Changing a minibinder against an anaphase-promoting complex subunit 4 WD40 domain protein

The target was the anaphase-promoting complex subunit 4 WD40 domain-containing protein from rosids.

Target sequence: MIVPKMSPPKAGHGWDVESVDWHPTKALLVSGGKDSLIKLWDAKSGRELCSIHGHKNVVLCVKWNQNGNWVLTASKDQIIKLYDIRAMKELQSFRGHQKDVTC

Starting minibinder sequence: PAGRKLSADEAAALRRFAVADIGAVVLEELERSSNPAAVRRLGSEAIVAILSAPNPTPSFYRRLRRRLRRRLRRLRRQ

Structure prediction before any mutation:
């Protein structure tokens, strides 16, 4: 699944991953880090499935919702976004305060 | 090899291997766990550790995996 703006997969985040969250029911991981990318991973193979260029600064926190349909992401740019993972599509974007950006 | 720095390609291969290896450990544990959320949390913490390490080595990963397995054993007793 690719977001409207397609980016080719890169070799992992390198060494600057800040947050990882495991899907509640699937062997699927989401990560965010200092390259400002949000990435999906197949936990069985360890392969990156896709990436989203969704923030302008460090992605501090990524978290699946309870159903595993959406990912909440928070960045040092004080923007919080909600992504629909099946569509690889941003659903909402809002400004938060830094103390509201926790893992 | 404990002190040797891996090339960028070798480090990427170690990280990919580690994610899959941690994934296998977690998936196996989930088949019998009464606390799947805690198992996933421990797995996520281990994956953050390997993906955030600037110069991971096989020995670093072995210590990390050993700690994960120890934490999973403790979780079973709770």
């Amino acid at each position: 699944m690719i977001v409207p703006k397609m980016s080719p997969p890169k070799a992992g985040h390198g060494w600057d991953v800040e947050s990882v969250d495991w899907h509640p029911t699937k062997a699927l991981l989401v990560s965010g880090g200092k390259d400002s990318l949000i990435k999906l991973w197949d936990a069985k193979s360890g392969r990156e499935l896709c990436s989203i260029h969704g923030h302008k600064n460090v992605v501090l926190c990524v978290k699946w919702n309870q159903n595993g349909n959406w990912v909440l992401t928070a960045s040092k740019d004080q923007i919080i976004k909600l992504y629909d993972i099946r569509a690889m599509k941003e659903l909402q974007s809002f400004r938060g305060h830094q103390k509201d950006v926790t893992c | 090899p404990a002190g040797r720095k891996l090339s960028a390609d070798e480090a990427a291969a170690l990280r990919r291997f580690a994610v899959a290896d941690i994934g296998a450990v977690v998936l196996e544990e989930l088949e019998r766990s009464s606390n799947p959320a805690a198992v996933r949390r421990l797995g996520s913490e281990a994956i953050v550790a390997i993906l955030s390490a600037p110069n991971p080595t096989p020995s670093f990963y072995r210590r990390l995996r050993r700690r994960l397995r120890r934490r999973l054993r403790r979780l079973r007793r709770q």

All structures and binding effects described here were predicted by a model, and experiments might show something different.

The first candidate made the binder changes K5P and A20G, and predicted binding was about the same. Position 5, in a loop, had no steady contact with the target as either lysine or proline. In the first helix, A20 had rested against target S45, whereas glycine only grazed the target loop from A43 to G46. Binder R16 also lost its packing against target G46. These contacts seemed to be worth little, and the starting design remained the parent sequence.

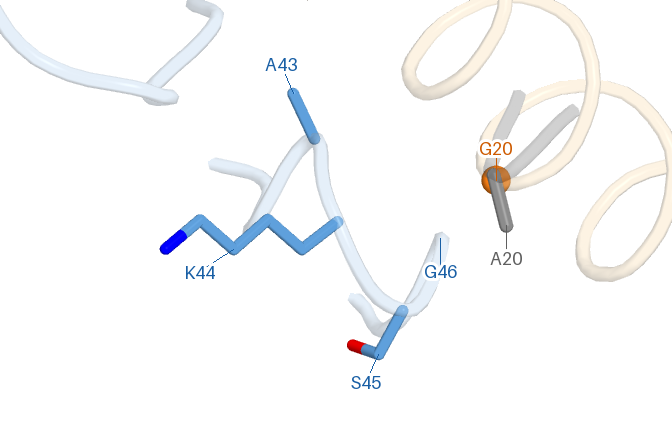
Binder change A20G beside target A43, K44, S45 and G46, with the old side chain in gray, the new one in orange and target residues in blue. These views use one predicted model apiece and draw its polar contacts as dashes; the text counts only contacts that most of the models share.

L27N with P54A also left predicted binding essentially unchanged. L27, in the first helix, had lain against target W22, A27 and K44, and the loop residue P54 against target W15. Neither replacement kept a steady contact. Both original side chains therefore looked dispensable, even though they touched the target. The parent sequence was kept.

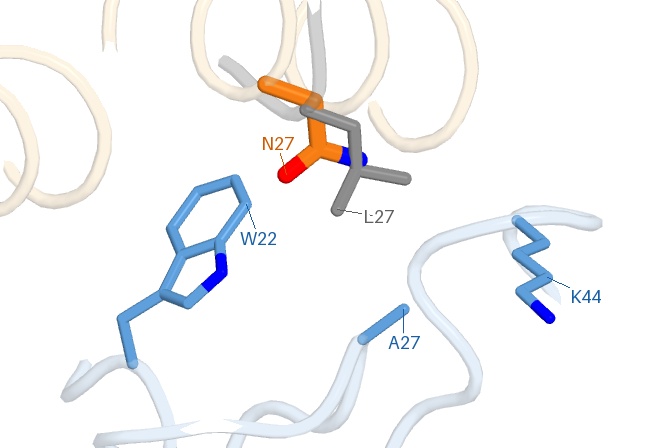
Binder change L27N with target W22, A27 and K44.

With I47K and P54S, predicted binding was much weaker, and the model could not place the binder with confidence. I47, in the second helix, had sat in a hydrophobic patch formed by target V20, W22 and L29. Since removing P54 had just been tolerated, lysine was the likelier cause: burying a charge among nonpolar side chains is costly. Neither change was retained.

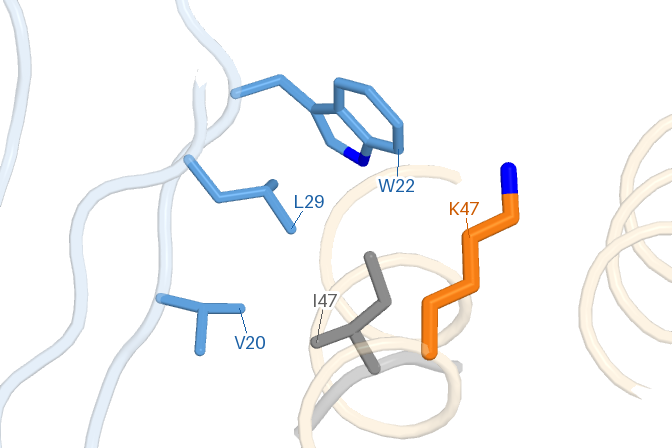
Binder change I47K with target V20, W22 and L29.

The next candidate, R15D with L27Y, was predicted to bind far more weakly and had no reliable docked position. R15, in the first helix, had hydrogen-bonded to the backbone of target G14 and leaned on target W15. A short, acidic aspartate could hardly do the same, and tyrosine may have been too bulky at 27. Either could have been responsible, and both were dropped.

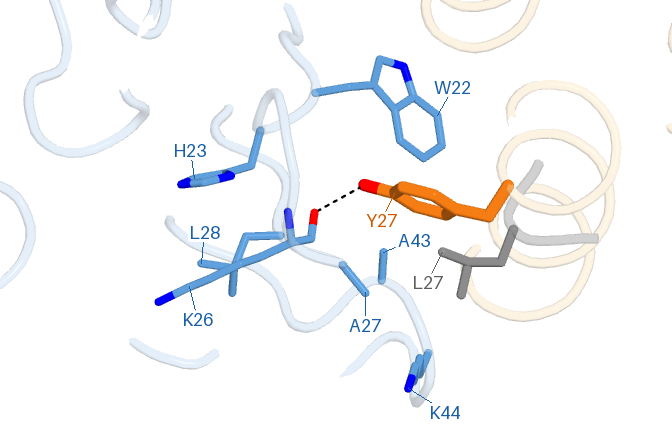
Binder change L27Y with target W22, H23, K26, A27, L28, A43 and K44.

Combining A20I and S44T weakened predicted binding sharply, leaving the binder's placement uncertain. The parent had small residues at both sites, A20 against target S45 and, in the second helix, S44 against target V20. Both replacements branch close to the backbone and may have crowded the interface, though their effects could not be separated. The parent sequence stood.

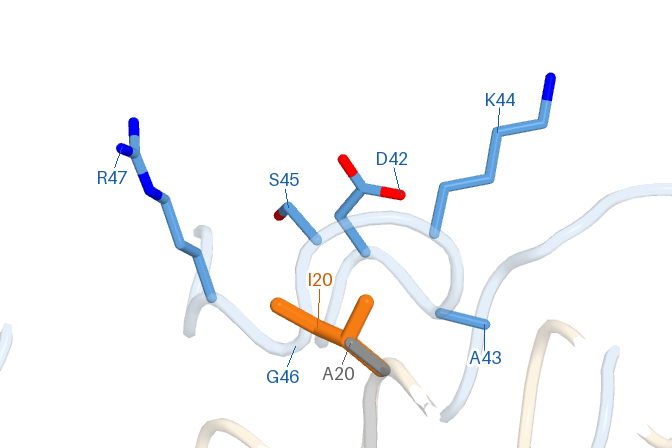
Binder change A20I, laid onto the parent's pose, with target residues D42 to R47.

For R16Y with G23V, predicted binding was again much weaker, with no trustworthy complex. R16 had packed against target G46 and R47, despite sharing the positive charge of R47. G23, also in the first helix, had just brushed target W22 and A43. Tyrosine would remove the charge repulsion, but its rigid ring might fit poorly, and valine might not find room where glycine had been. The pair was discarded.

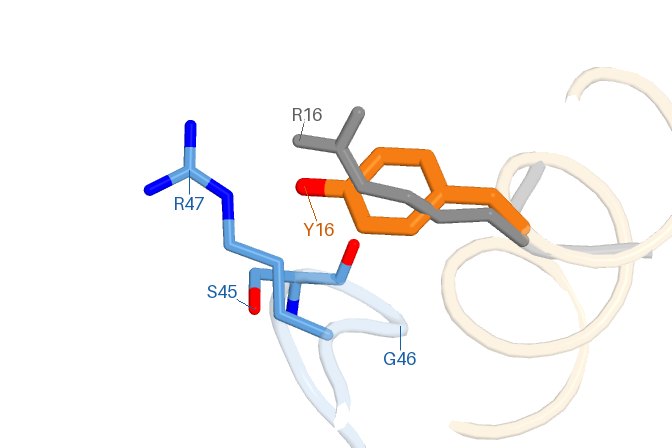
Binder change R16Y, laid onto the parent's pose, with target S45, G46 and R47.

R16Q together with L51R gave far weaker predicted binding and no well-defined binding mode. L51, in the second helix, had covered target V17 and W41, a nonpolar surface ill suited to the charge of arginine. That seemed more disruptive than putting a neutral glutamine near target R47, although this candidate alone could not show it. The parent was unchanged.

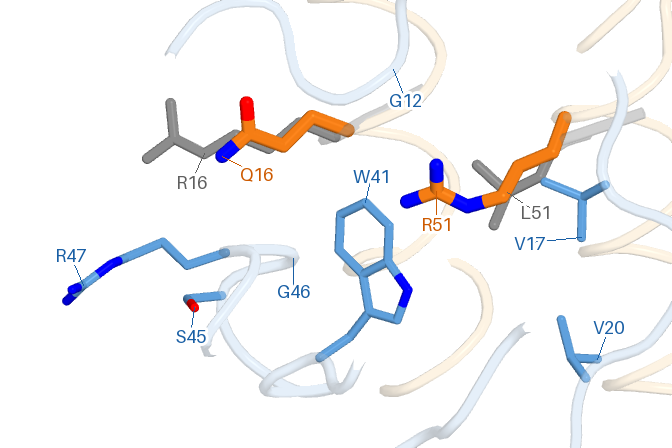
Binder changes L51R and R16Q with target G12, V17, V20, W41, S45, G46 and R47.

When A20L was paired with S52V, predicted binding became much weaker and the docking was again uncertain. Leucine added hydrophobic bulk where alanine had met the small, polar target S45. S52, in the second helix, had only skimmed target W15 and V17, and valine replaced its hydroxyl with a branched nonpolar side chain that favors a helix poorly. The cause remained ambiguous, and neither was kept.

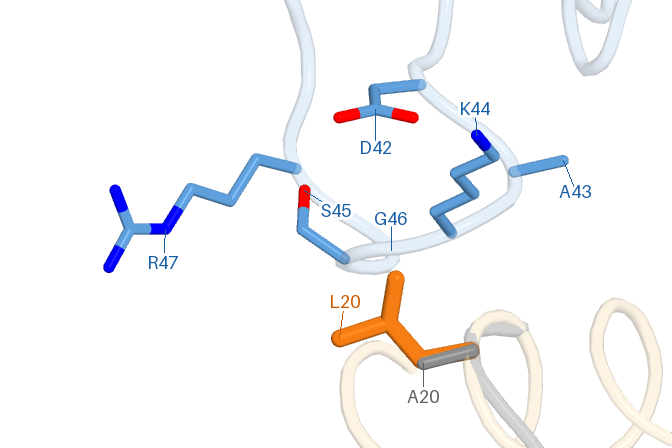
Binder change A20L, laid onto the parent's pose, with target residues D42 to R47.

S44V with S52V likewise produced a large drop in predicted binding, without a dependable pose. Valine might seem a natural partner for target V20, which S44 had touched, but it is wider than serine and its side chain cannot hydrogen-bond to the nearby strand. Because S52V was shared with the previous candidate, it could also have explained both results. The starting design stayed as parent.

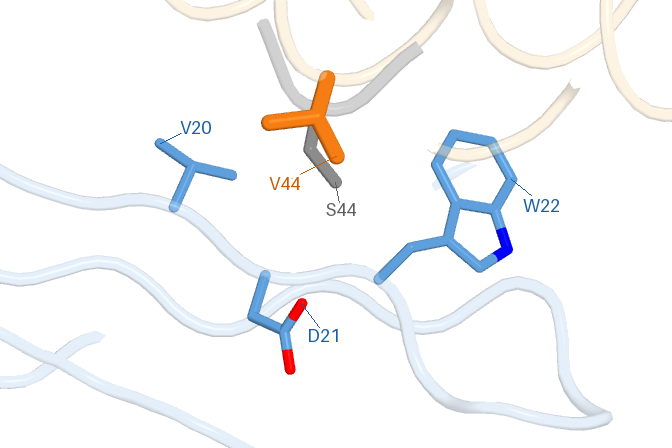
Binder change S44V with target V20, D21 and W22.

Predicted binding was weaker for R15P with S44T. Proline gave up the arginine's contacts with target G14 and W15 and merely grazed target A11; it may also have disturbed the first helix. T44 still met target V20 and added a hydrogen bond to target W22, while binder V48 lost contact with target S19. Threonine could thus fit at 44, which pointed tentatively to proline here and to isoleucine in the earlier A20I pair. The candidate was set aside.

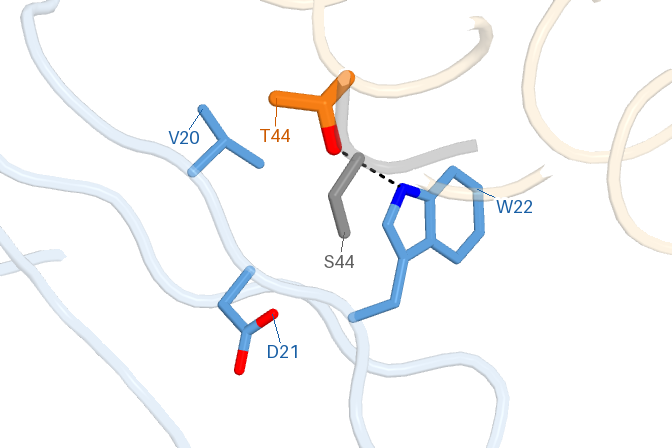
Binder change S44T with target V20, D21 and W22.

A20K and V48A together made predicted binding stronger. K20 lay against target S45, as alanine had. In the second helix, A48 kept the valine's contact with target V20 but not with S19. Binder V19 gained packing against target W41, while R16 loosened from target G46. Alanine is smaller than valine and favors helices, so it may have let the binder settle better, but the gain belonged to the pair. This became the parent sequence.

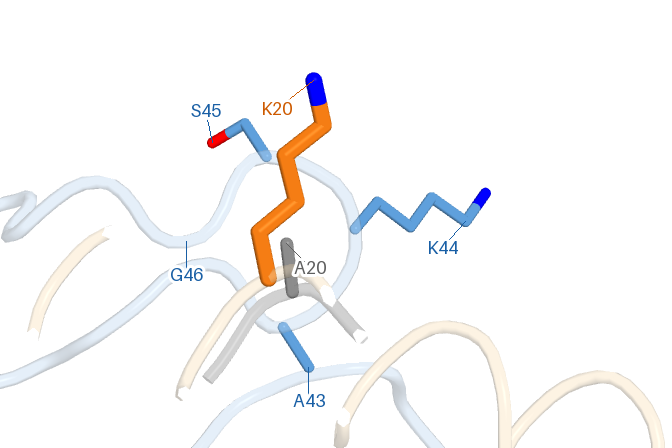
Binder change A20K with target A43, K44, S45 and G46.

On that new parent, L27F with I47V was predicted to bind much more weakly. F27 still touched target W22 and A27 but exchanged K44 for A43. V47 held target V20 and L29 but no longer reached W22, and binder V19 lost target W41. Along with the earlier tyrosine, this suggested that an aromatic ring at 27 could push the first helix out of place, though valine might have contributed. Both changes were left behind.

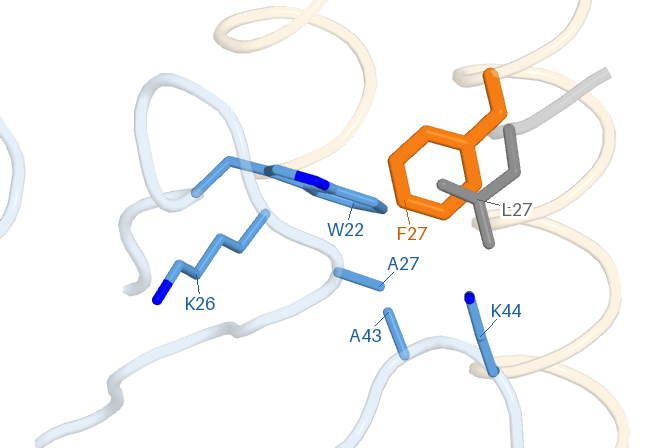
Binder change L27F with target W22, K26, A27, A43 and K44.

R16Q with V19I strengthened predicted binding. R16 had been making only glancing contact with target G46, whereas Q16 packed against both G46 and R47, plausibly because a neutral amide could approach the target's arginine without repulsion. I19, in the first helix, kept the valine's contacts with target W41 and G46 while offering more nonpolar surface. The gain came despite binder R15 leaving target W15 and binder I47 leaving target W22. It also made L51R the probable cause of the earlier loss with R16Q. Both changes passed into the parent sequence.

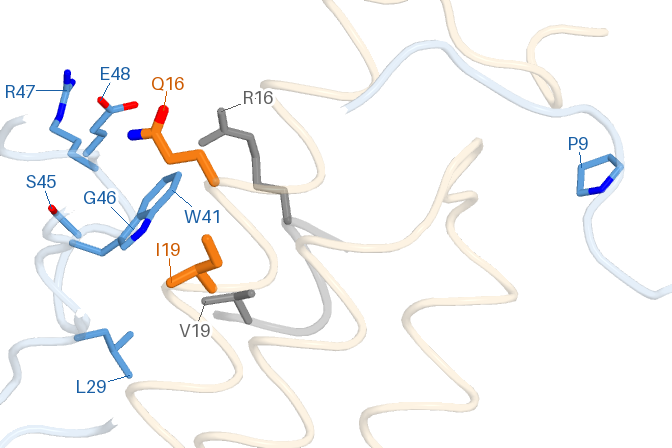
Binder changes V19I and R16Q with target P9, L29, W41, S45, G46, R47 and E48.

K20A with S52N made no appreciable difference to predicted binding. In this parent K20 touched target K44 and S45, and alanine kept only S45. N52 preserved a hydrogen bond that serine now made to the backbone of target V17, and added packing against target W15 and V17. Unless the two effects cancelled, lysine was not essential, hinting that V48A had mattered more in the earlier gain. The parent retained K20 and S52.

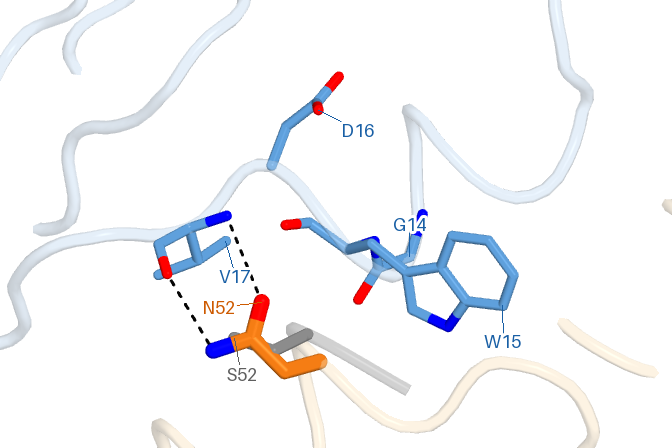
Binder change S52N with target G14, W15, D16 and V17.

Much weaker predicted binding followed K20G with R40L. R40, in the second helix, had stretched across target W22 and P24 and hydrogen-bonded to the P24 backbone. Leucine packed against W22 and made a backbone hydrogen bond with it, but lost P24. G20 barely reached the target loop, binder L27 lost target A27 and K44, and binder S44 traded its bond to the target W22 backbone for another with that residue. As glycine at 20 had been tolerated before, losing the arginine's reach was the likelier explanation. The parent was kept.

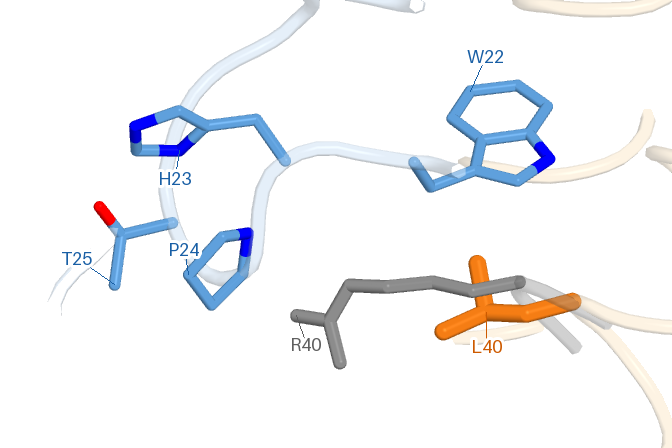
Binder change R40L with target W22, H23, P24 and T25.

K20Y and A48V also reduced predicted binding greatly. Y20 touched target S45 but not K44. V48 regained target S19 alongside V20, and binder R15 returned to target W15, yet binder S44 lost its hydrogen bond to the target W22 backbone and binder L51 lost target W41. The larger residue at 48 may have propped the second helix away, though tyrosine could have shared the blame. Neither was adopted.

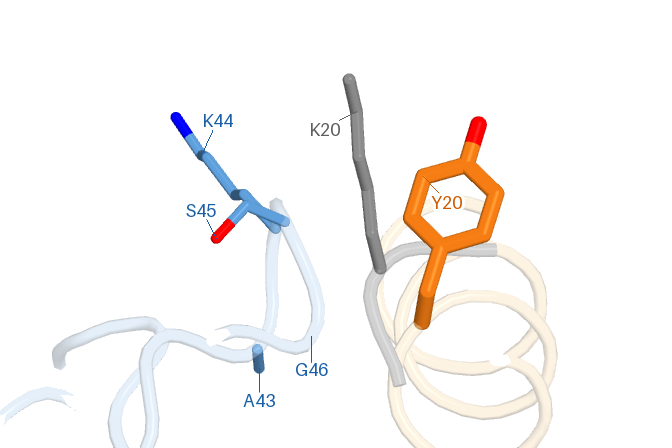
Binder change K20Y with target A43, K44, S45 and G46.

The candidate carrying I47V and L51Y was far weaker in predicted binding. V47 touched only target V20, losing L29. Y51 kept target V17 but met G14 in place of W41. Binder Q16 lost target R47, although R15 regained target W15. Tyrosine apparently could not take leucine's seat against the tryptophan and may have shifted the whole binder. The parent sequence stood.

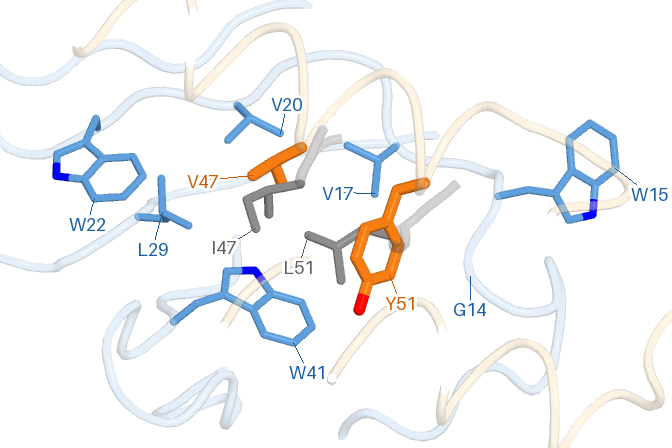
Binder changes L51Y and I47V with target G14, W15, V17, V20, W22, L29 and W41.

G23L with L51I left predicted binding much weaker and the binder without a credible placement. As with G23V, a side chain was added where glycine lay close to target W22 and A43, so crowding was plausible. Isoleucine is as hydrophobic as leucine, but its different branching might also have spoiled the fit against target V17 and W41. Both were dropped.

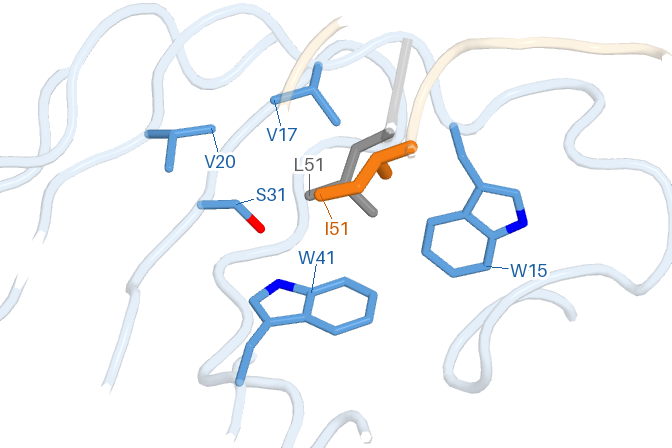
Binder change L51I with target W15, V17, V20, S31 and W41.

With L27E and I47V, predicted binding was stronger. Glutamate gave up the leucine's packing against target W22, A27 and K44 and only brushed A27. V47 kept target V20 and L29, and binder I22, in the first helix, gained contact with target W22. Glutamate might have benefited from the positive charge of target K44, but no salt bridge appeared, so the contacts did not fully explain the gain. Valine was evidently acceptable at 47, pointing to L27F and L51Y as the main problems in its earlier pairings. Both changes were carried forward.

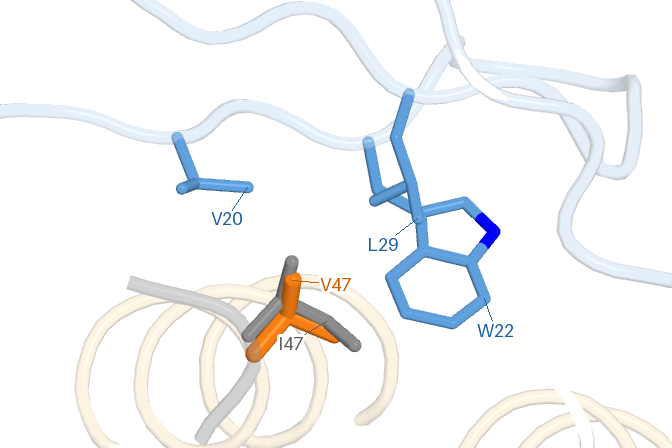
Binder change I47V with target V20, W22 and L29.

That candidate was the best overall, with a confidently modelled interface and much stronger predicted binding than the starting design. It carried R16Q, V19I, A20K, L27E, I47V and V48A.

Final minibinder sequence: PAGRKLSADEAAALRQFAIKDIGAVVEEELERSSNPAAVRRLGSEAVAAILSAPNPTPSFYRRLRRRLRRRLRRLRRQ

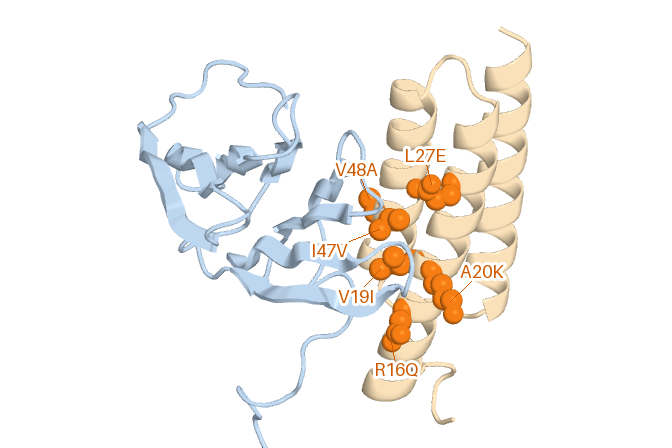
The final complex, with the target in pale blue, the binder in pale orange and side chains that differ from the start as orange spheres.

Taken together, the predictions favored a close, modestly sized nonpolar face against target V17, V20, W22, L29 and W41. On the binder's second helix, that meant valine or isoleucine at 47, alanine at 48 and leucine at 51. On the first, I19 covered target W41 and G46, while I22 and V26 met target W22. Hydrogen bonds to the target backbone bordered this face: the long R40 reached H23 and P24, the small S44 reached W22, and the neutral Q16 reached S45 without setting a positive charge beside target R47. Lysine or alanine suited binder position 20, and a polar residue was acceptable at 27 and 52.

Because changes came in pairs, the features to avoid were inferred rather than isolated. The predictions disfavored positive charge at binder position 47, every replacement tried for R15, G23, R40 and L51, large hydrophobic residues at 20, aromatic rings at 16 and 27, and valine at 44, 48 and 52.